Client: The target is a helix-turn-helix protein from Ruminococcus.

Target sequence: MIAKRLKEARKKAKLSQEKVAELLNTSRSNISKYENGNANPDLDIFAELCKIYNVSADEILGIERETYTNNYNISSHDNSTQNININNK

Starting minibinder: SPAPRIAAAGRAALAVLDTPEMRAEVERMRPSLTEEQYRRVREEGAERHREYLRKSPAQKADAREDARIRVEYERERLSGEGRALMDRLLRLLQ

In silico complex, binder last:
Amino acid sequence: MIAKRLKEARKKAKLSQEKVAELLNTSRSNISKYENGNANPDLDIFAELCKIYNVSADEILGIERETYTNNYNISSHDNSTQNININNK
Amino acid sequence: SPAPRIAAAGRAALAVLDTPEMRAEVERMRPSLTEEQYRRVREEGAERHREYLRKSPAQKADAREDARIRVEYERERLSGEGRALMDRLLRLLQ
């Protein structure tokens, strides 16, 4: 699962396994193992891969967040008064 | 510098395609490379090609795609004769 997403992210970044290995100062064999599921990268390597591929860790880990958007109507009621409709933050 | 980029692309291409046409393109790289760089293209490319021949069909397809990605990567970072060479490698790798 993670292995497949790492491979897809690398291809979208237009990087070969060899080039990624050069950038991480590791072997192409290690990159291949991560992408075939034969080894997991440790967290430091995983973080570097996400940076190289310009993707979030959530995307690779398969963690979906609900997008939570609140449009609060601001009825200002504070110690004295208040305000505004809004959706400005 | 162009030389390391050309060498990297040559190794990648030769690793998955060892034909007279590809070897001719690698020979054409020689004036752009140091003797050590050229030797490594030939020797490492040949060794990777021996490994390539032992791969399954799915692994071979994957390796060919990986080689094309590397040559395109270097192509985007080269100009002039170096870029033209990358275009020729890509035609052979199709």
């Amino acid at each position: 699962m993670i292995a497949k997403r790492l491979k897809e992210a690398r291809k979208k970044a237009k990087l070969s396994q060899e080039k990624v290995a050069e950038l991480l100062n590791t072997s192409r064999s290690n990159i291949s193992k991560y992408e075939n599921g034969n080894a997991n990268p440790d967290l430091d390597i995983f973080a570097e891969l996400c940076k190289i591929y310009n993707v979030s860790a959530d995307e690779i880990l398969g963690i979906e967040r609900e997008t939570y958007t609140n449009n609060y109507n601001i009825s200002s009621h504070d110690n004295s008064t208040q305000n505004i409709n809004i959706n400005n933050k | 510098s162009p030389a390391p980029r050309i060498a990297a692309a040559g190794r990648a291409a030769l690793a998955v395609l060892d034909t007279p046409e590809m070897r001719a393109e690698v020979e054409r790289m020689r004036p752009s490379l140091t003797e050590e760089q050229y030797r490594r293209v030939r020797e490492e490319g040949a060794e990777r090609h021996r490994e390539y021949l032992r791969k399954s069909p799915a692994q071979k397809a994957d390796a060919r795609e990986d080689a094309r990605i590397r040559v395109e990567y270097e192509r985007e970072r080269l100009s002039g004769e170096g870029r033209a060479l990358m275009d020729r490698l890509l035609r052979l790798l199709q």

All structures and effects on binding discussed here are computed, not measured.

The first trial changes the binder's arginine 70 to lysine. What happens?

Consultant: Arg70, in helix 4, forms salt bridges with the target's Glu18 and Glu22 and lies against Ser16 and the like-charged Lys19. The mutation is predicted to be strongly deleterious, leaving no reliable pose. Lysine keeps the charge, but probably cannot span both glutamates as arginine's broad guanidinium group does.

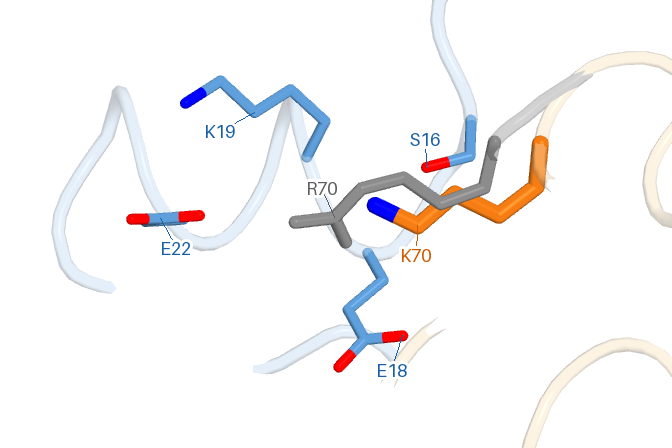
Arginine 70 to lysine near target Ser16, Glu18, Lys19 and Glu22, with the old side chain gray, the new one orange and target residues blue. Dashes in these pictures mark polar contacts in a single prediction; the text counts only contacts that most of the models share.

Client: What about the binder's arginine 11 to proline?

Consultant: Arg11, in helix 1, only grazes the target's Glu18. The modelled interaction gets much weaker. Pro11 makes no lasting contact, although the binder's Arg48 gains packing against Glu18. Proline lacks a backbone amide hydrogen, so it may distort the helix.

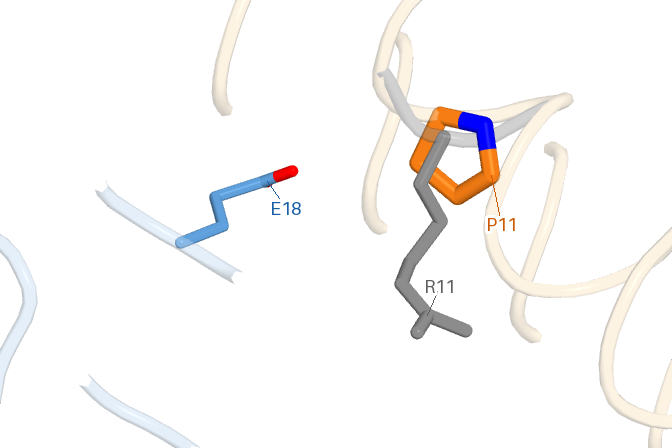
Arginine 11 to proline, with target Glu18.

Client: And the binder's glutamate 65 to leucine?

Consultant: Glu65, in helix 4, rests against the target's Lys11 and forms a salt bridge with it. Predicted affinity decreases sharply, and the binder's placement becomes uncertain. Leucine could cover the lysine's carbon chain, but cannot pair with its charge, which seems to matter more.

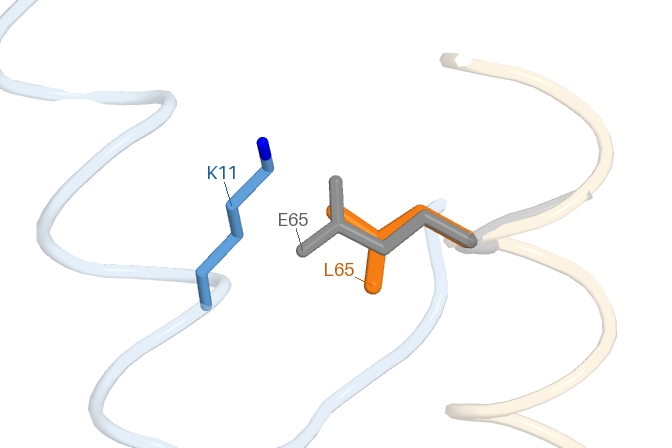
Glutamate 65 to leucine, overlaid on the template's pose, with target Lys11.

Client: How does the binder's tyrosine 73 to tryptophan fare?

Consultant: Tyr73, in helix 4, sits against the target's Leu15 and Lys19. This is predicted to impair binding greatly. Trp73 touches the same residues, so the contacts do not explain the loss. The larger ring system may fit less well.

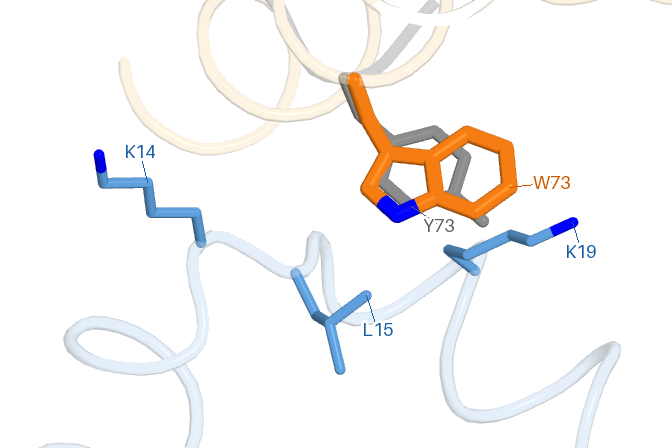
Tyrosine 73 to tryptophan, with target Lys14, Leu15 and Lys19.

Client: Suppose we change the binder's arginine 11 to lysine.

Consultant: Arg11 has just its marginal contact with the target's Glu18. The mutation is predicted to be neutral, and the template stays as it is. The lysine has no consistent partner on the target, suggesting that the contact is dispensable and that another long, helix-friendly, positive residue serves equally well.

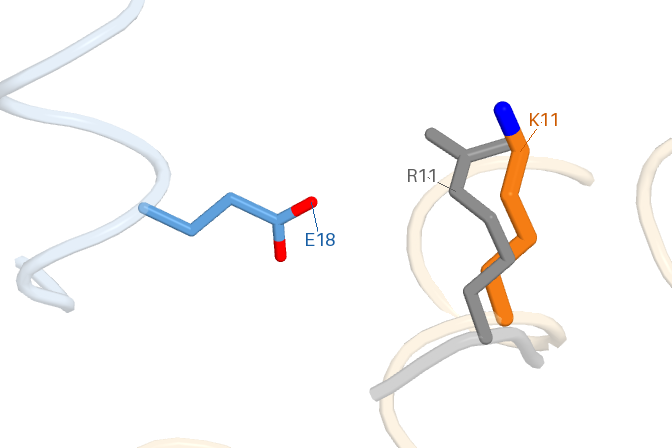
Arginine 11 to lysine, with target Glu18.

Client: And arginine 11 to isoleucine?

Consultant: This replaces the same arginine at the fringe of the target's Glu18. It is predicted to be harmful, though less so than proline. Ile11 holds no stable contact, and the binder's Arg70 stops packing against the target's Ser16. The effect may be indirect, since isoleucine is uncharged and suits a helix less well than arginine or lysine.

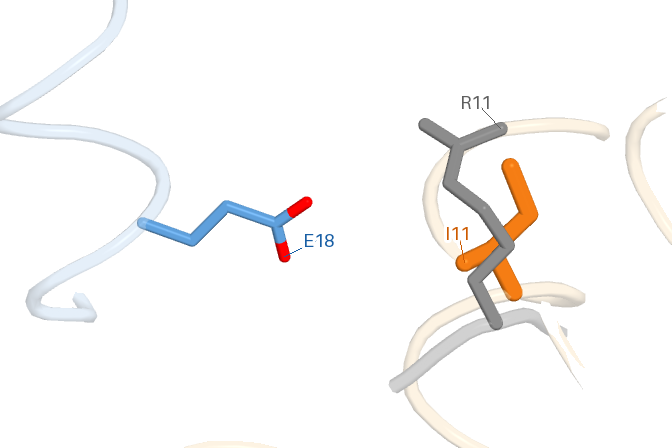
Arginine 11 to isoleucine, with target Glu18.

Client: What does the binder's glutamate 65 to threonine do?

Consultant: Glu65 is the salt-bridge partner of the target's Lys11. The modelled interaction weakens greatly, and no dependable arrangement emerges. Threonine is polar but short and neutral, so polarity alone apparently cannot replace the carboxylate.

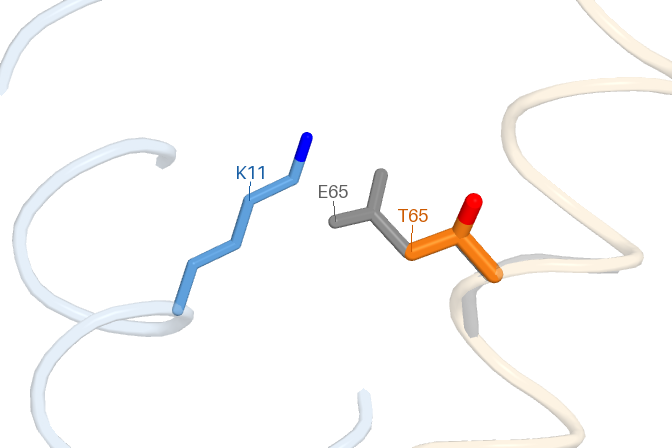
Glutamate 65 to threonine, overlaid on the template's pose, with target Lys11.

Client: What about the binder's aspartate 66 to serine?

Consultant: Asp66, in helix 4, forms a salt bridge with the target's Arg10, nestles against Ser16 and Gln17, and hydrogen bonds to the Gln17 backbone. The mutation is predicted to be highly deleterious, with no convincing pose. A small hydroxyl presumably cannot satisfy both an arginine and a backbone amide.

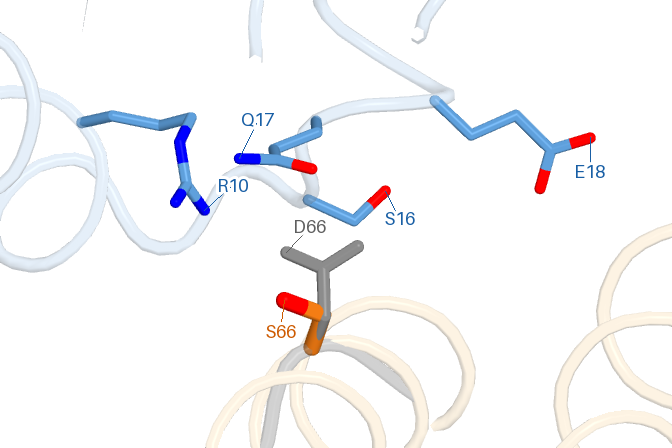
Aspartate 66 to serine, overlaid on the template's pose, with target Arg10, Ser16, Gln17 and Glu18.

Client: And the binder's glutamate 65 to lysine?

Consultant: The charge reverses where Glu65 pairs with the target's Lys11. Predicted affinity falls steeply, and the docking is unresolved. Two lysines would repel, but the neutral replacements also do badly, so losing the negative charge is the likely common cause.

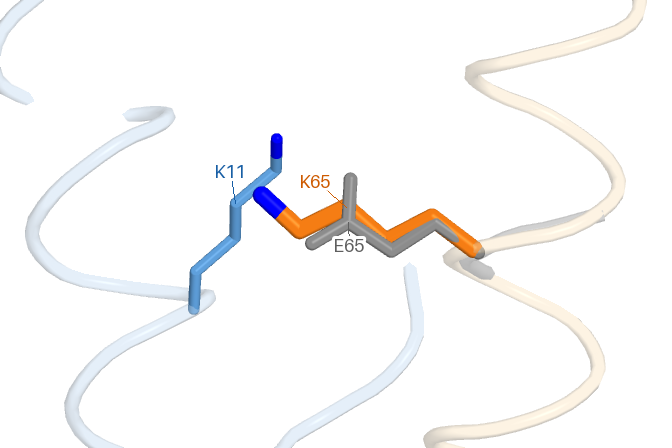
Glutamate 65 to lysine, overlaid on the template's pose, with target Lys11.

Client: How about the binder's tyrosine 73 to isoleucine?

Consultant: Tyr73 lays its ring against the target's Leu15 and Lys19. The change is predicted to be very harmful, and the complex has no trustworthy pose. Together with tryptophan, this suggests that the site needs tyrosine's particular shape or hydroxyl, beyond mere hydrophobicity.

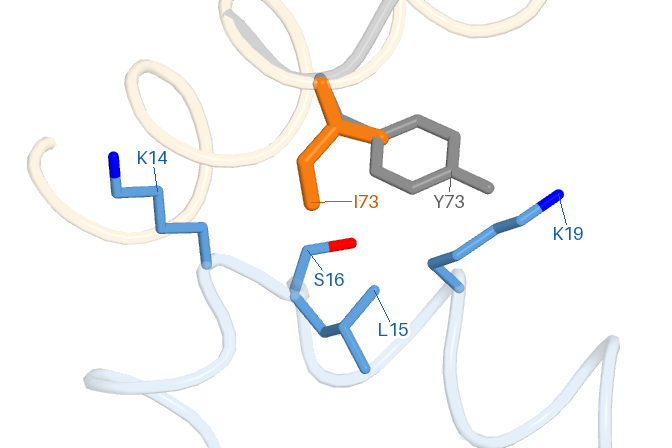
Tyrosine 73 to isoleucine, overlaid on the template's pose, with target Lys14, Leu15, Ser16 and Lys19.

Client: What comes of the binder's aspartate 62 to glutamate?

Consultant: Asp62, in helix 4, forms a salt bridge with the target's Lys7. The mutation is predicted to be beneficial, and this variant becomes the template. Glu62 keeps the bridge, though it approaches the target's like-charged Glu35. The binder's Asp66 gains a hydrogen bond to the target's Glu18 backbone, while Glu65 loses its packing on Lys11 and Arg70 its packing on Ser16. The extra reach may let the helix settle in a way that favors Asp66.

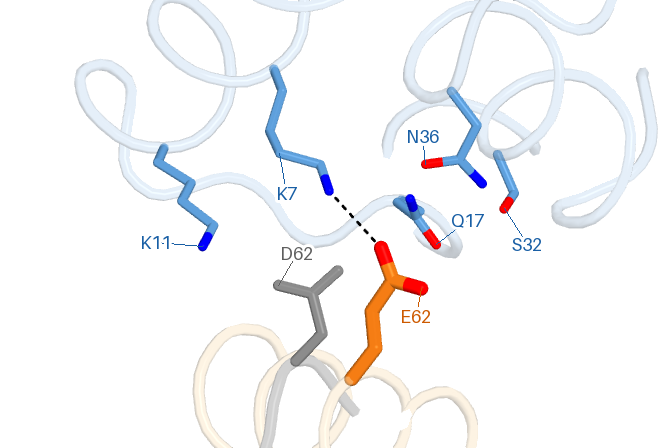
Aspartate 62 to glutamate, with target Lys7, Lys11, Gln17, Ser32 and Asn36.

Client: On that template, what about isoleucine 69 to proline?

Consultant: The binder's Ile69, in helix 4, covers the target's loop residues Lys14, Leu15 and Ser16. Binding is predicted to be severely impaired, with no well-defined pose. Proline probably both removes this packing and disrupts the helix carrying most of the interface, and the trial cannot separate those effects.

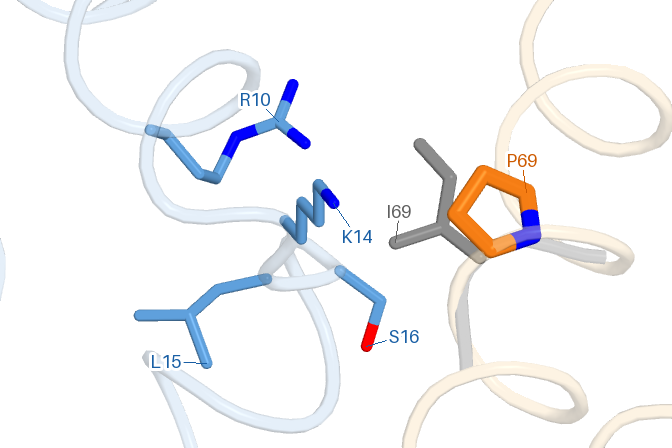
Isoleucine 69 to proline, overlaid on the template's pose, with target Arg10, Lys14, Leu15 and Ser16.

Client: And the binder's aspartate 66 to glutamate?

Consultant: Asp66 now hydrogen bonds to the backbone of both Gln17 and Glu18 on the target, besides pairing with Arg10 and touching Ser16. The modelled interaction gets far weaker, and the binder's position is in doubt. The charge is preserved, so the extra methylene probably pushes the carboxylate out of a closely fitted site.

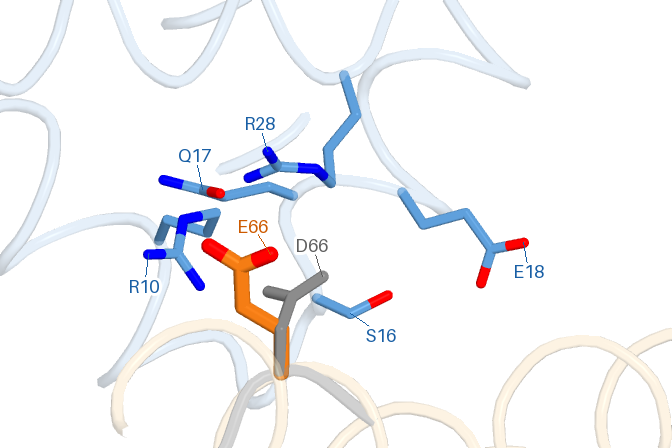
Aspartate 66 to glutamate, overlaid on the template's pose, with target Arg10, Ser16, Gln17, Glu18 and Arg28.

Client: What happens with the binder's lysine 55 to aspartate?

Consultant: Lys55 sits in a loop, close to the target's similarly charged Arg28. Predicted affinity increases, and the mutation joins Glu62 in the template. Asp55 only brushes Arg28, so relief of repulsion is a likelier reason than a new salt bridge. The binder's Glu62 also trades its bridge to the target's Lys7 for packing on Gln17 and a hydrogen bond to Ser32, and Ile69 loses contact with Lys14.

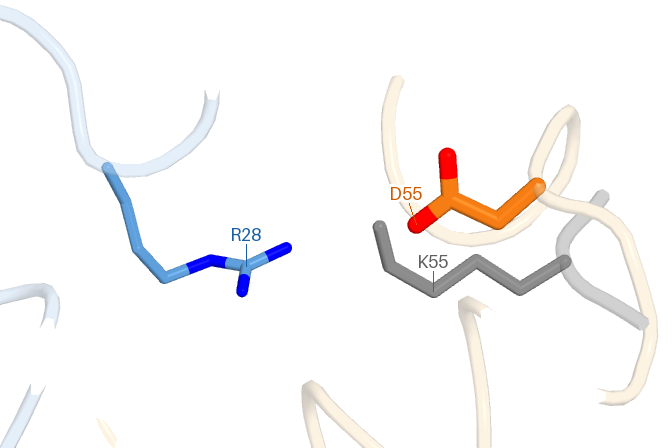
Lysine 55 to aspartate, with target Arg28.

Client: What about the binder's aspartate 66 to asparagine?

Consultant: Asp66 still links the target's Arg10 with the Gln17 and Glu18 backbone. The mutation is predicted to be strongly deleterious and yields no credible pose. Asparagine is nearly the same size, which points to a need for the charge and for two oxygens that accept hydrogen bonds.

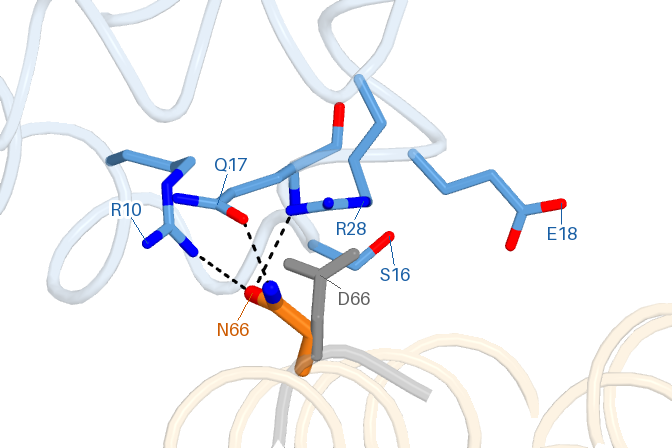
Aspartate 66 to asparagine, with target Arg10, Ser16, Gln17, Glu18 and Arg28.

Client: And aspartate 66 to glycine?

Consultant: This removes the side chain that holds the target's Arg10 and the stretch from Ser16 to Glu18. Predicted affinity drops heavily, with no settled binding mode. Glycine can make none of those side-chain contacts and may also loosen the helix.

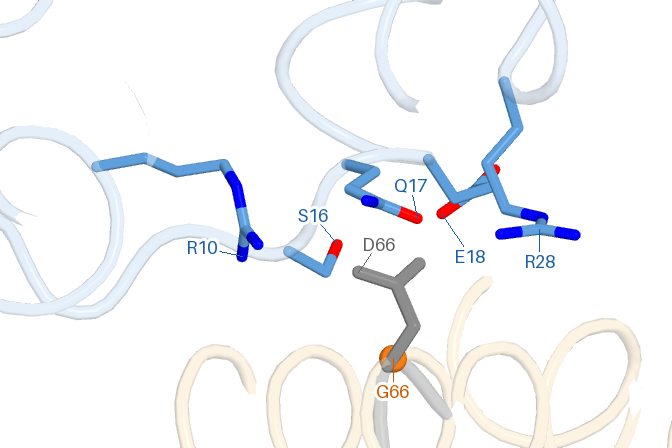
Aspartate 66 to glycine, overlaid on the template's pose, with target Arg10, Ser16, Gln17, Glu18 and Arg28.

Client: Which design is best overall?

Consultant: The one combining aspartate 62 to glutamate with lysine 55 to aspartate. It is predicted to bind far better than the starting design, and its interface is modelled with confidence.

Its sequence: SPAPRIAAAGRAALAVLDTPEMRAEVERMRPSLTEEQYRRVREEGAERHREYLRDSPAQKAEAREDARIRVEYERERLSGEGRALMDRLLRLLQ

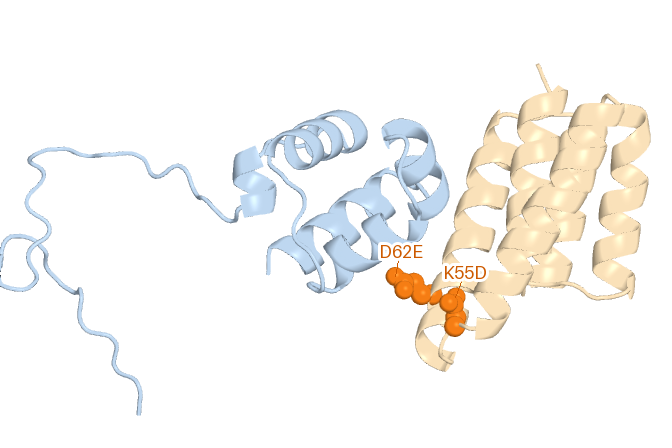
The whole final complex, with the target pale blue, the binder pale orange and the side chains that differ from the start as orange spheres.

Client: So what does this target want from a binder?

Consultant: The predictions favor a helix that matches the target's charges with side chains of the right length. The binder's position 66 needs aspartate, for the target's Arg10 and the backbone of Gln17 and Glu18. Position 65 favors glutamate opposite Lys11, and position 70 arginine spanning Glu18 and Glu22. Ile69 and Tyr73 supply packing around the target's Leu15, while Arg48 adds a salt bridge to Glu18, though it is untested by mutation.

The predicted gains lie at the edge of this patch: glutamate at binder position 62, reaching the target's Gln17 and Ser32, and aspartate instead of lysine at 55, near Arg28. Position 11 tolerates arginine or lysine, but isoleucine is disfavored. The predictions argue against proline in these helices, losing the negative charge at 65 or 66, and even seemingly conservative swaps at 66, 70 and 73.